# Mutations in a minibinder against a Streptomyces barrel-like domain protein

The target is an allene oxide cyclase barrel-like domain-containing protein from Streptomyces.

Target sequence: MKETPVTPTRVTPRPPATFTLTGTFELTDGVVGDDAGGCKGGDGYDDIFEGTAVTVYDAAGTVVATGYLGDSTREGGTCRFSVSVGGVPTGRGFYKVEVSHRGTVQLTEAQARAGLFGASLG

Starting binder sequence: MLKVIAYRQENGSVALAQMKDGIVFQTILAKDKKEALQYMKNFNKEIIKIEDEELKELYKKLQ

Structure prediction before any mutation:
Amino acid sequence: MKETPVTPTRVTPRPPATFTLTGTFELTDGVVGDDAGGCKGGDGYDDIFEGTAVTVYDAAGTVVATGYLGDSTREGGTCRFSVSVGGVPTGRGFYKVEVSHRGTVQLTEAQARAGLFGASLG
Amino acid sequence: MLKVIAYRQENGSVALAQMKDGIVFQTILAKDKKEALQYMKNFNKEIIKIEDEELKELYKKLQ
């Protein structure tokens, strides 16, 4: 009976990892229903709906990931959208996230991983 | 205890970052100058930092 030699474990360079940035976006003015049980922006906010583009930039201003506003829930006068953007490269220091054309919100990788992206419009 | 930082975006608009325990939990994106002033009035004493000279002058007028 022969035993095969155990191959030593090797450490090789790995490609840069990615993470998923999560959080919420809230519209607090101009909220209307969206014929599917959710909500969206009305007059003045018609760019805000499920599927609105979400762009993630690194500190240099380079687009590093894109996504979309997800499921919406109406709470009082507020329409809350989930945000989940996959494929964000690690190691960029901080990130800037923009919903539609409404301006950026800066956060660290730790905040982004922890679901701490939060912005409101209205 | 709520603390707020007001600052100006690259596109000229005003943002107000809301903090608790040193952590920003939500950032308000003001649509225009009128809304920005209204938010600054509403937060008033909770604003602990203003990162724009024009906004500082406007804030002083609210005192």

Nothing here rests on measurement; every structure and outcome is a computed prediction.

Variant 1. Gln26→Tyr and Leu29→Thr alter strand 3 of the starting binder, the initial parent. Gln26 hydrogen-bonds to target Glu26 and lies against Gly118 and Ala119; Leu29 rests on target Arg102 and pairs its backbone with Ser120. The predicted binding call is a large loss. The variant has no reliable placement on the target, and the effects of the two mutations cannot be separated.

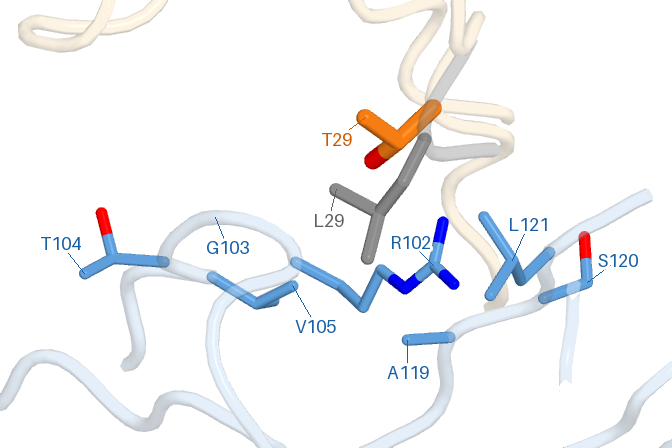
Leu29→Thr on the parent's pose near target Arg102, Val105 and Ser120, with the old side chain gray, the new one orange and target residues blue. Each close-up shows one of several predicted models, with close polar atoms joined by dashes; some don't hold up in repeat predictions, and the text doesn't count them.

Variant 2. Glu35→Phe replaces a helix 1 residue that only grazes target Gly122. The binder with this mutation is predicted to be comparable to the parent, which is retained. Phe35 also just brushes Gly122, while binder Lys31 settles against that residue. The ring apparently finds little surface to cover.

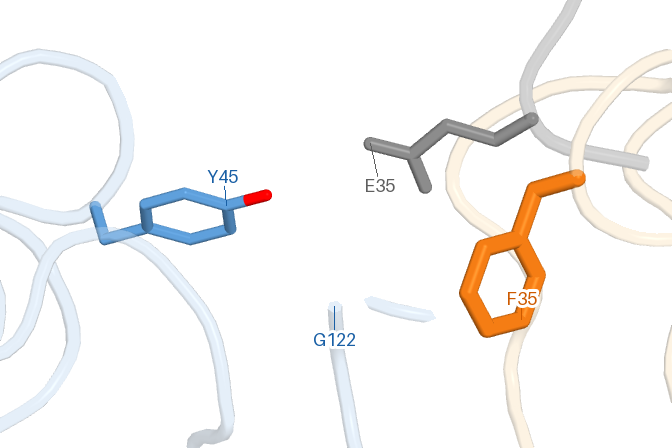
Glu35→Phe with target Tyr45 and Gly122.

Variant 3. Leu29→Asp puts a carboxylate in place of the strand 3 leucine beside target Arg102. With it introduced, predicted affinity falls sharply, and no dependable complex emerges. Although aspartate could in principle pair with arginine, it offers less nonpolar surface and suits a β-strand poorly, either of which may explain the loss.

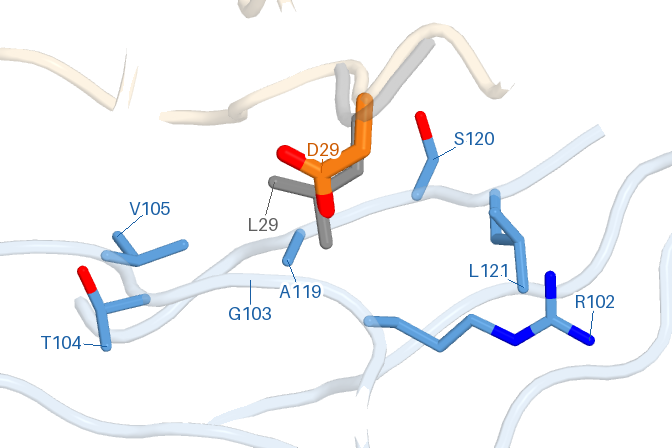
Leu29→Asp on the parent's pose, with target Arg102, Val105 and Ser120.

Variant 4. Ile28→Glu and Leu29→Ser make adjacent strand 3 residues polar. Ile28 lightly touches target Ser120, while Leu29 contacts both Ser120 and Arg102. The expectation is that the pair greatly weakens binding. The binding mode becomes uncertain, plausibly because removing two hydrophobic side chains unsettles the strand that pairs with the target.

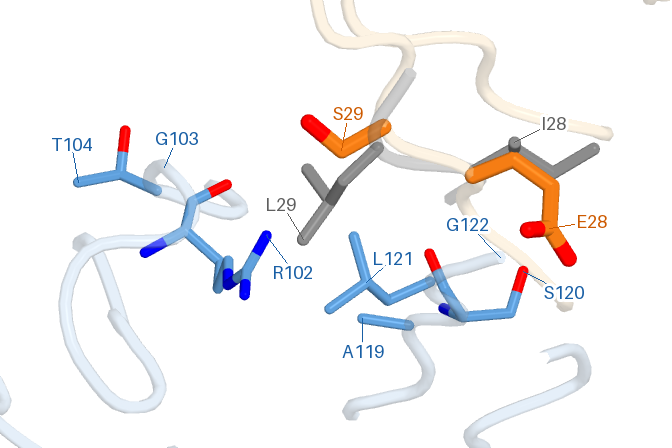
Ile28→Glu and Leu29→Ser on the parent's pose, with target Arg102, Ser120 and Leu121.

Variant 5. Ile23→Met changes a strand 3 residue in marginal contact with target Leu116. The computed binding call is essentially no change, and the parent stays. The longer, flexible methionine reaches both Gln111 and Leu116 on the target, but this added packing seems to contribute little.

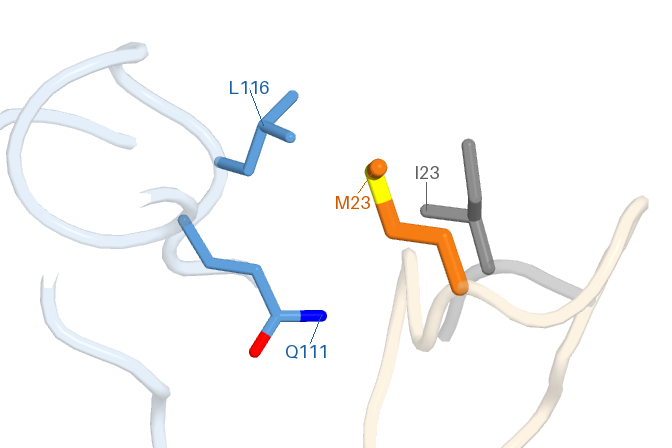
Ile23→Met with target Gln111 and Leu116.

Variant 6. Gln9→Phe accompanies Thr27→Ser. Gln9, in strand 1, lies on target Gly103 and hydrogen-bonds to the Thr104 backbone. Thr27, in strand 3, meets target Val105 and makes backbone hydrogen bonds with Gly118 and Ser120. This binder is predicted to be far weaker than the parent, and its contacts are unresolved. Phenylalanine lacks the hydrogen-bonding amide and serine lacks threonine's methyl group; either could matter.

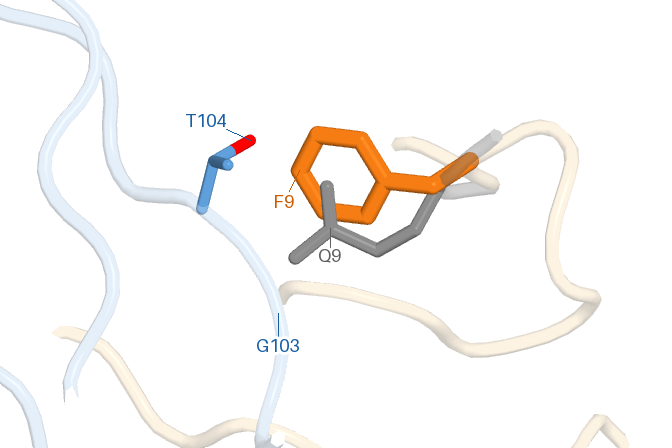
Gln9→Phe on the parent's pose, with target Gly103 and Thr104.

Variant 7. Gln9→Val removes the amide that reaches target Thr104, and Asn11→Tyr enlarges a loop residue skirting target Gly103. With both introduced, modelled affinity drops steeply. No trustworthy arrangement is found. Valine's short, nonpolar side chain is a possible cause, though the tyrosine may also contribute.

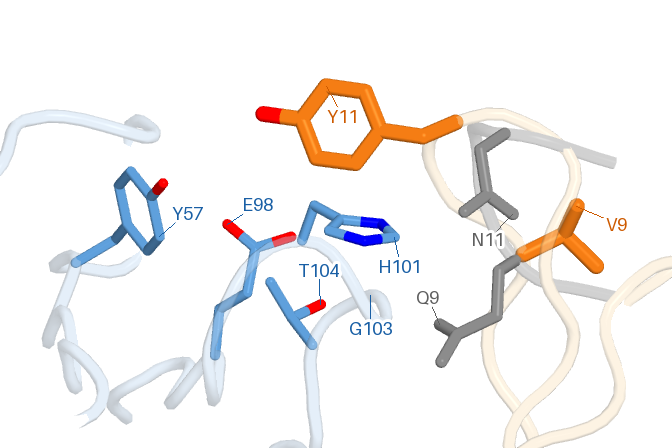
Gln9→Val and Asn11→Tyr with target Glu98, His101, Gly103 and Thr104.

Variant 8. Gln9→Phe and Thr27→Lys replace the residues lying against target Gly103 and Val105, respectively. The prediction is that they severely weaken binding. The binder cannot be placed with confidence. A charge beside nonpolar Val105 is probably unfavorable, but its effect is confounded with the loss of Gln9.

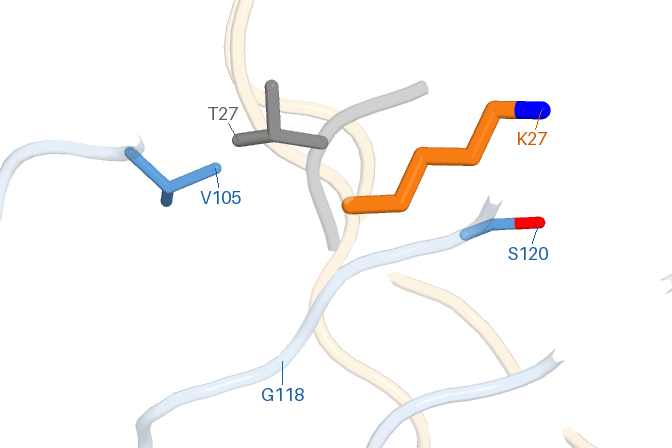
Thr27→Lys with target Val105, Gly118 and Ser120.

Variant 9. Thr27→Ile alone changes the strand 3 residue that meets target Val105 and pairs with Gly118 and Ser120. The predicted call is a large loss of binding, with no well-defined complex. Isoleucine keeps the β-branch and favors strands, so the result suggests that this site needs threonine's smaller size, its hydroxyl, or both.

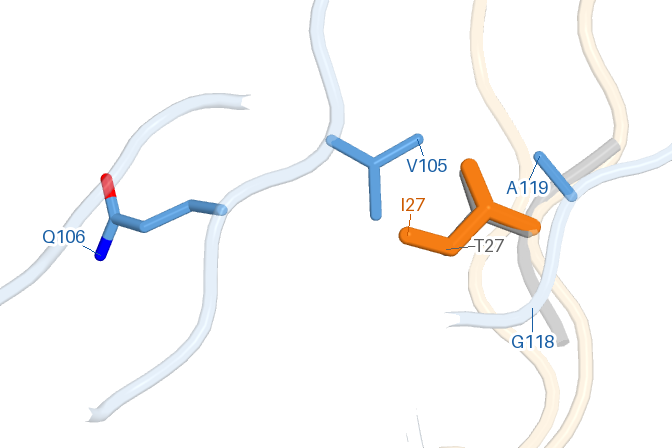
Thr27→Ile on the parent's pose, with target Val105, Gln106, Gly118 and Ala119.

Variant 10. Gln9→Val and Leu29→Asp alter the contacts with target Gly103 and Thr104 and with target Arg102. The resulting binder is modelled as much weaker than the parent and has no settled position. Asp29 is enough for a large loss in variant 3, so little can be inferred about Val9.

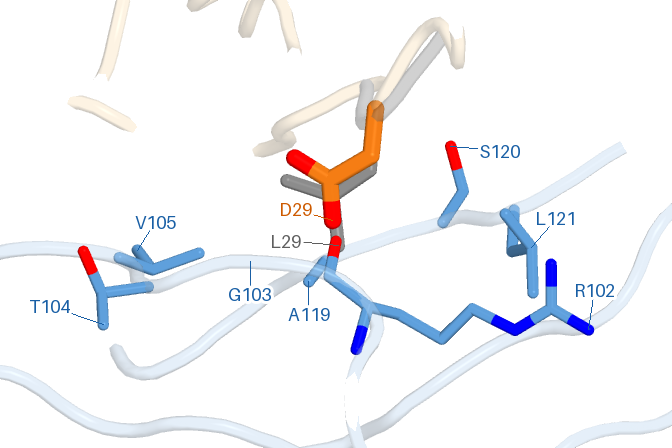
Leu29→Asp on the parent's pose, with target Arg102, Gly103 and Thr104.

Variant 11. Leu29→Ala trims the side chain resting on target Arg102 to a methyl group. With this mutation, computed affinity falls heavily, and the interface is no longer well defined. Alanine adds no charge and can still make backbone hydrogen bonds, which suggests that leucine's nonpolar bulk helps hold the strand in place.

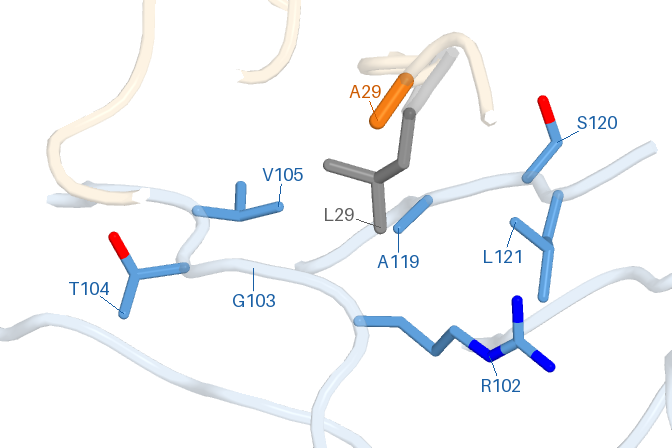
Leu29→Ala on the parent's pose, with target Arg102, Val105 and Leu121.

Variant 12. Leu29→Ser shrinks the residue against target Arg102, while Lys31→Trp enlarges a loop residue that just reaches target Tyr45. Together they are expected to weaken binding greatly. No reliable contacts can be assigned. The loss matches the other replacements of Leu29, and the nearby tryptophan evidently does not compensate.

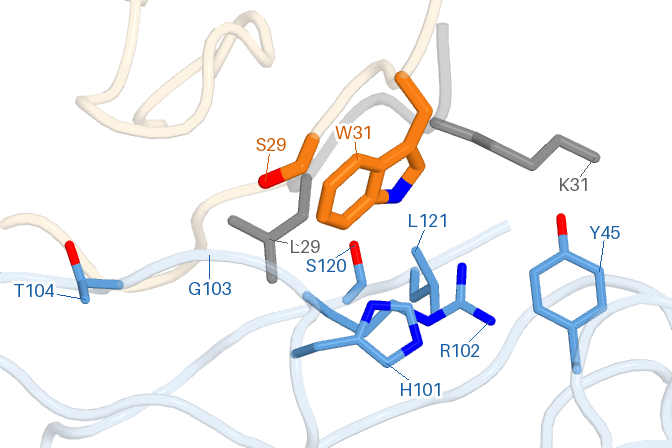
Leu29→Ser and Lys31→Trp on the parent's pose, with target Tyr45, Arg102 and Ser120.

Variant 13. Gln9→Leu replaces the hydrogen-bond partner of target Thr104, and Ile23→Lys puts a charge at the slight contact with target Leu116. The computed binding call is a large loss, and the docking is uncertain. Leucine is close to glutamine in size, which may point to the missing amide, but Lys23 could equally be responsible.

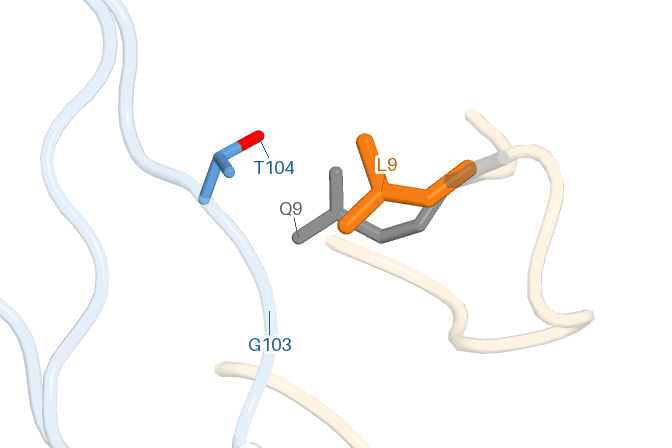
Gln9→Leu on the parent's pose, with target Gly103 and Thr104.

Variant 14. Gln9→Leu and the helix 1 mutation Tyr39→Phe remove the groups that hydrogen-bond to the target backbone at Thr104 and Gly122, respectively. This binder is predicted to be weaker than the parent, though by less than variant 13. It too lacks a dependable placement, and either missing bond could contribute.

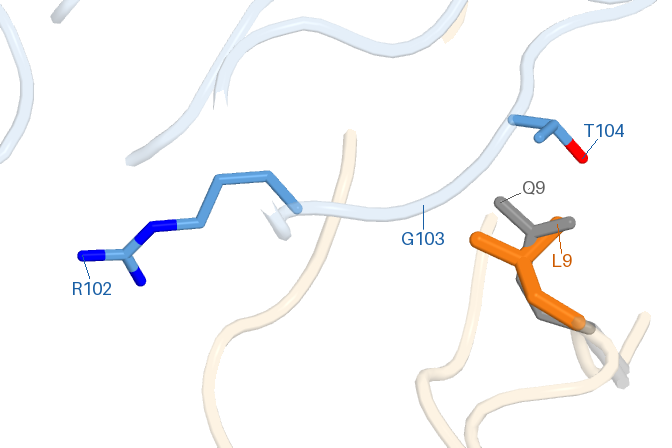
Gln9→Leu with target Arg102, Gly103 and Thr104.

Variant 15. Lys31→Asp reverses the charge of the loop residue grazing target Tyr45. With it introduced, predicted affinity holds roughly steady, and the mutation is not kept. Asp31 lies against Tyr45, hydrogen-bonds to it and forms a salt bridge with target Arg102; binder Glu10 also pairs with target Lys96. The cost of stripping water from these charges may cancel their attraction.

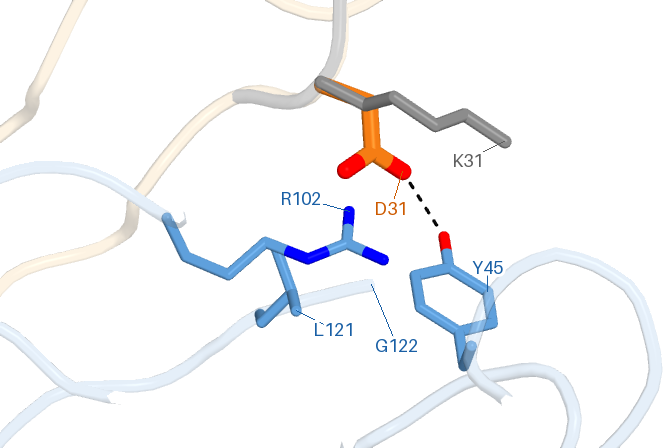
Lys31→Asp with target Tyr45 and Arg102.

Variant 16. Asn11→Arg changes the loop residue at the edge of target Gly103, and Tyr39→Met removes the hydroxyl bonded to target Gly122. The pair is expected to leave binding about unchanged, so the parent remains. Arg11 forms a salt bridge with target Glu98, while Met39 has no persistent contact. Binder Tyr7 gains packing with target Gln106, as does Leu29 with target Gly103 and Val105. These gains may offset the lost bond, or all may be minor.

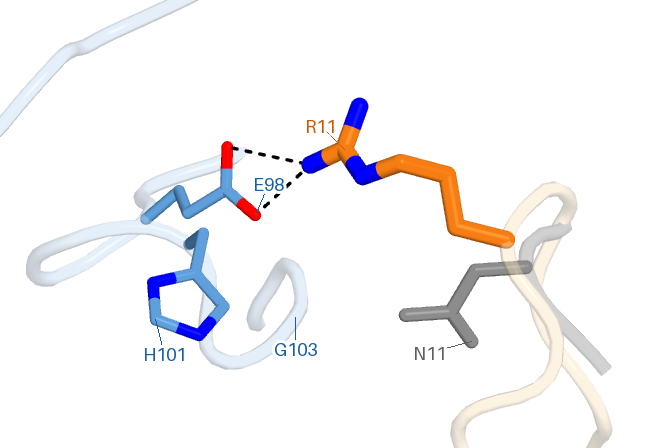
Asn11→Arg with target Glu98, His101 and Gly103.

Variant 17. Gln26→His replaces the strand 3 residue that bonds to target Glu26 and covers Gly118 and Ala119. Glu35→Gln neutralizes the helix residue brushing target Gly122. This binder is predicted to be far stronger and becomes the new parent. His26 gives up Glu26 but extends its packing to target Ser120, hydrogen-bonding to its side chain and backbone. Gln35 hydrogen-bonds to target Tyr45 and the Gly122 backbone. Gln35 and Tyr39 now press against Gly122, and binder Lys31 against Tyr45. A neutral amide may suit Gly122, the end of the target chain, better than a carboxylate, but neither mutation is isolated.

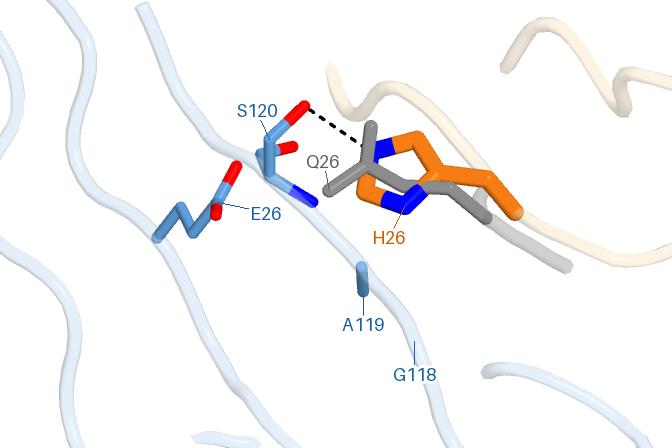
Gln26→His with target Glu26, Gly118, Ala119 and Ser120.

Variant 18. His26→Tyr exchanges the new parent's ring over target Gly118, Ala119 and Ser120. The predicted binding call is no appreciable change, and histidine stays. Tyr26 keeps the packing but hydrogen-bonds to target Glu26 instead of Ser120, so either polar ring seems to serve. This points to Leu29→Thr as the likelier cause of the loss in variant 1, although the parents differ.

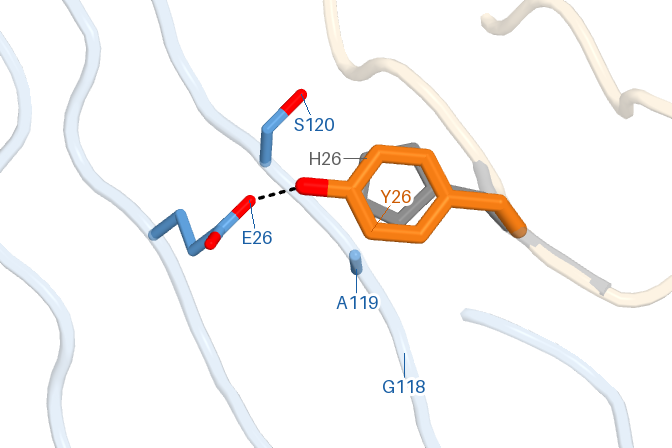
His26→Tyr with target Glu26, Gly118, Ala119 and Ser120.

Variant 19. Tyr39→Gln replaces the helix 1 ring that leans on target Gly122 and hydrogen-bonds to its backbone. The binder with this mutation is modelled as far stronger than the parent and succeeds it. Gln39 keeps the bond without the packing. Binder Leu29 gains contact with target Leu121 and a backbone hydrogen bond with Gly122, and binder Gln9 adds a bond to the side chain of target Thr104. A smaller residue that still bonds to Gly122 may let the strands pair further.

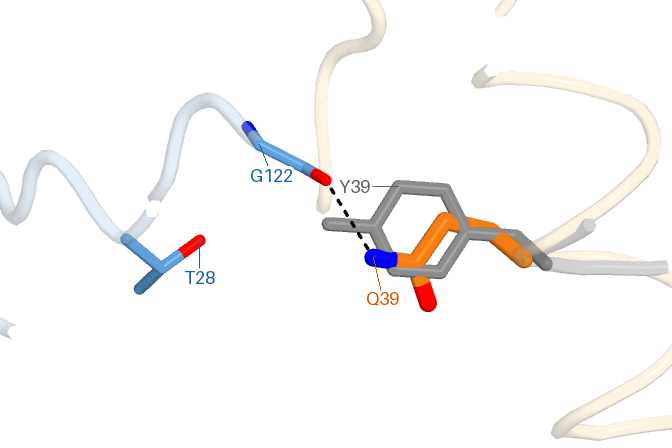
Tyr39→Gln with target Thr28 and Gly122.

The best design overall is variant 19, which carries Gln26→His, Glu35→Gln and Tyr39→Gln. It has a confidently modelled interface and is predicted to bind far better than the starting design.

Final binder sequence: MLKVIAYRQENGSVALAQMKDGIVFHTILAKDKKQALQQMKNFNKEIIKIEDEELKELYKKLQ

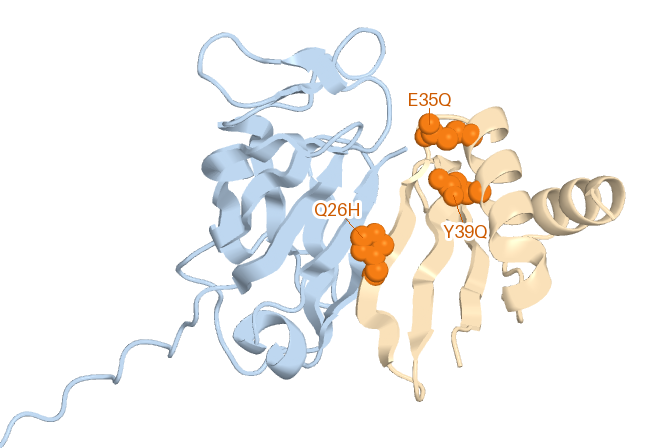
The final complex, with the target pale blue, the binder pale orange and the mutated side chains His26, Gln35 and Gln39 as orange spheres.

The predictions favor a binder whose strand 3 pairs with the target's last strand and chain end, Thr27 bonding to target Gly118 and Ser120, and Leu29 to target Ser120 and Gly122. Although these are backbone bonds, the side chains matter. Position 27 favors compact threonine against target Val105, and position 29 favors leucine against target Arg102, Val105 and Leu121. Binder Gln9 also appears worth keeping for its bonds to target Thr104, although it is only ever replaced alongside another mutation.

Around this core, the predictions favor a hydrogen-bonding ring, histidine or tyrosine, at binder position 26, and neutral amides at helix positions 35 and 39. Both glutamines reach the target's Gly122 backbone, and in the final design Gln35 also bonds to target Asp29 and Tyr45. The changes to avoid are small or polar residues at 29, larger ones at 27 and probably nonpolar ones at 9. Extra packing at 23 and new salt bridges from loop positions 11 and 31 come with no clear predicted gain.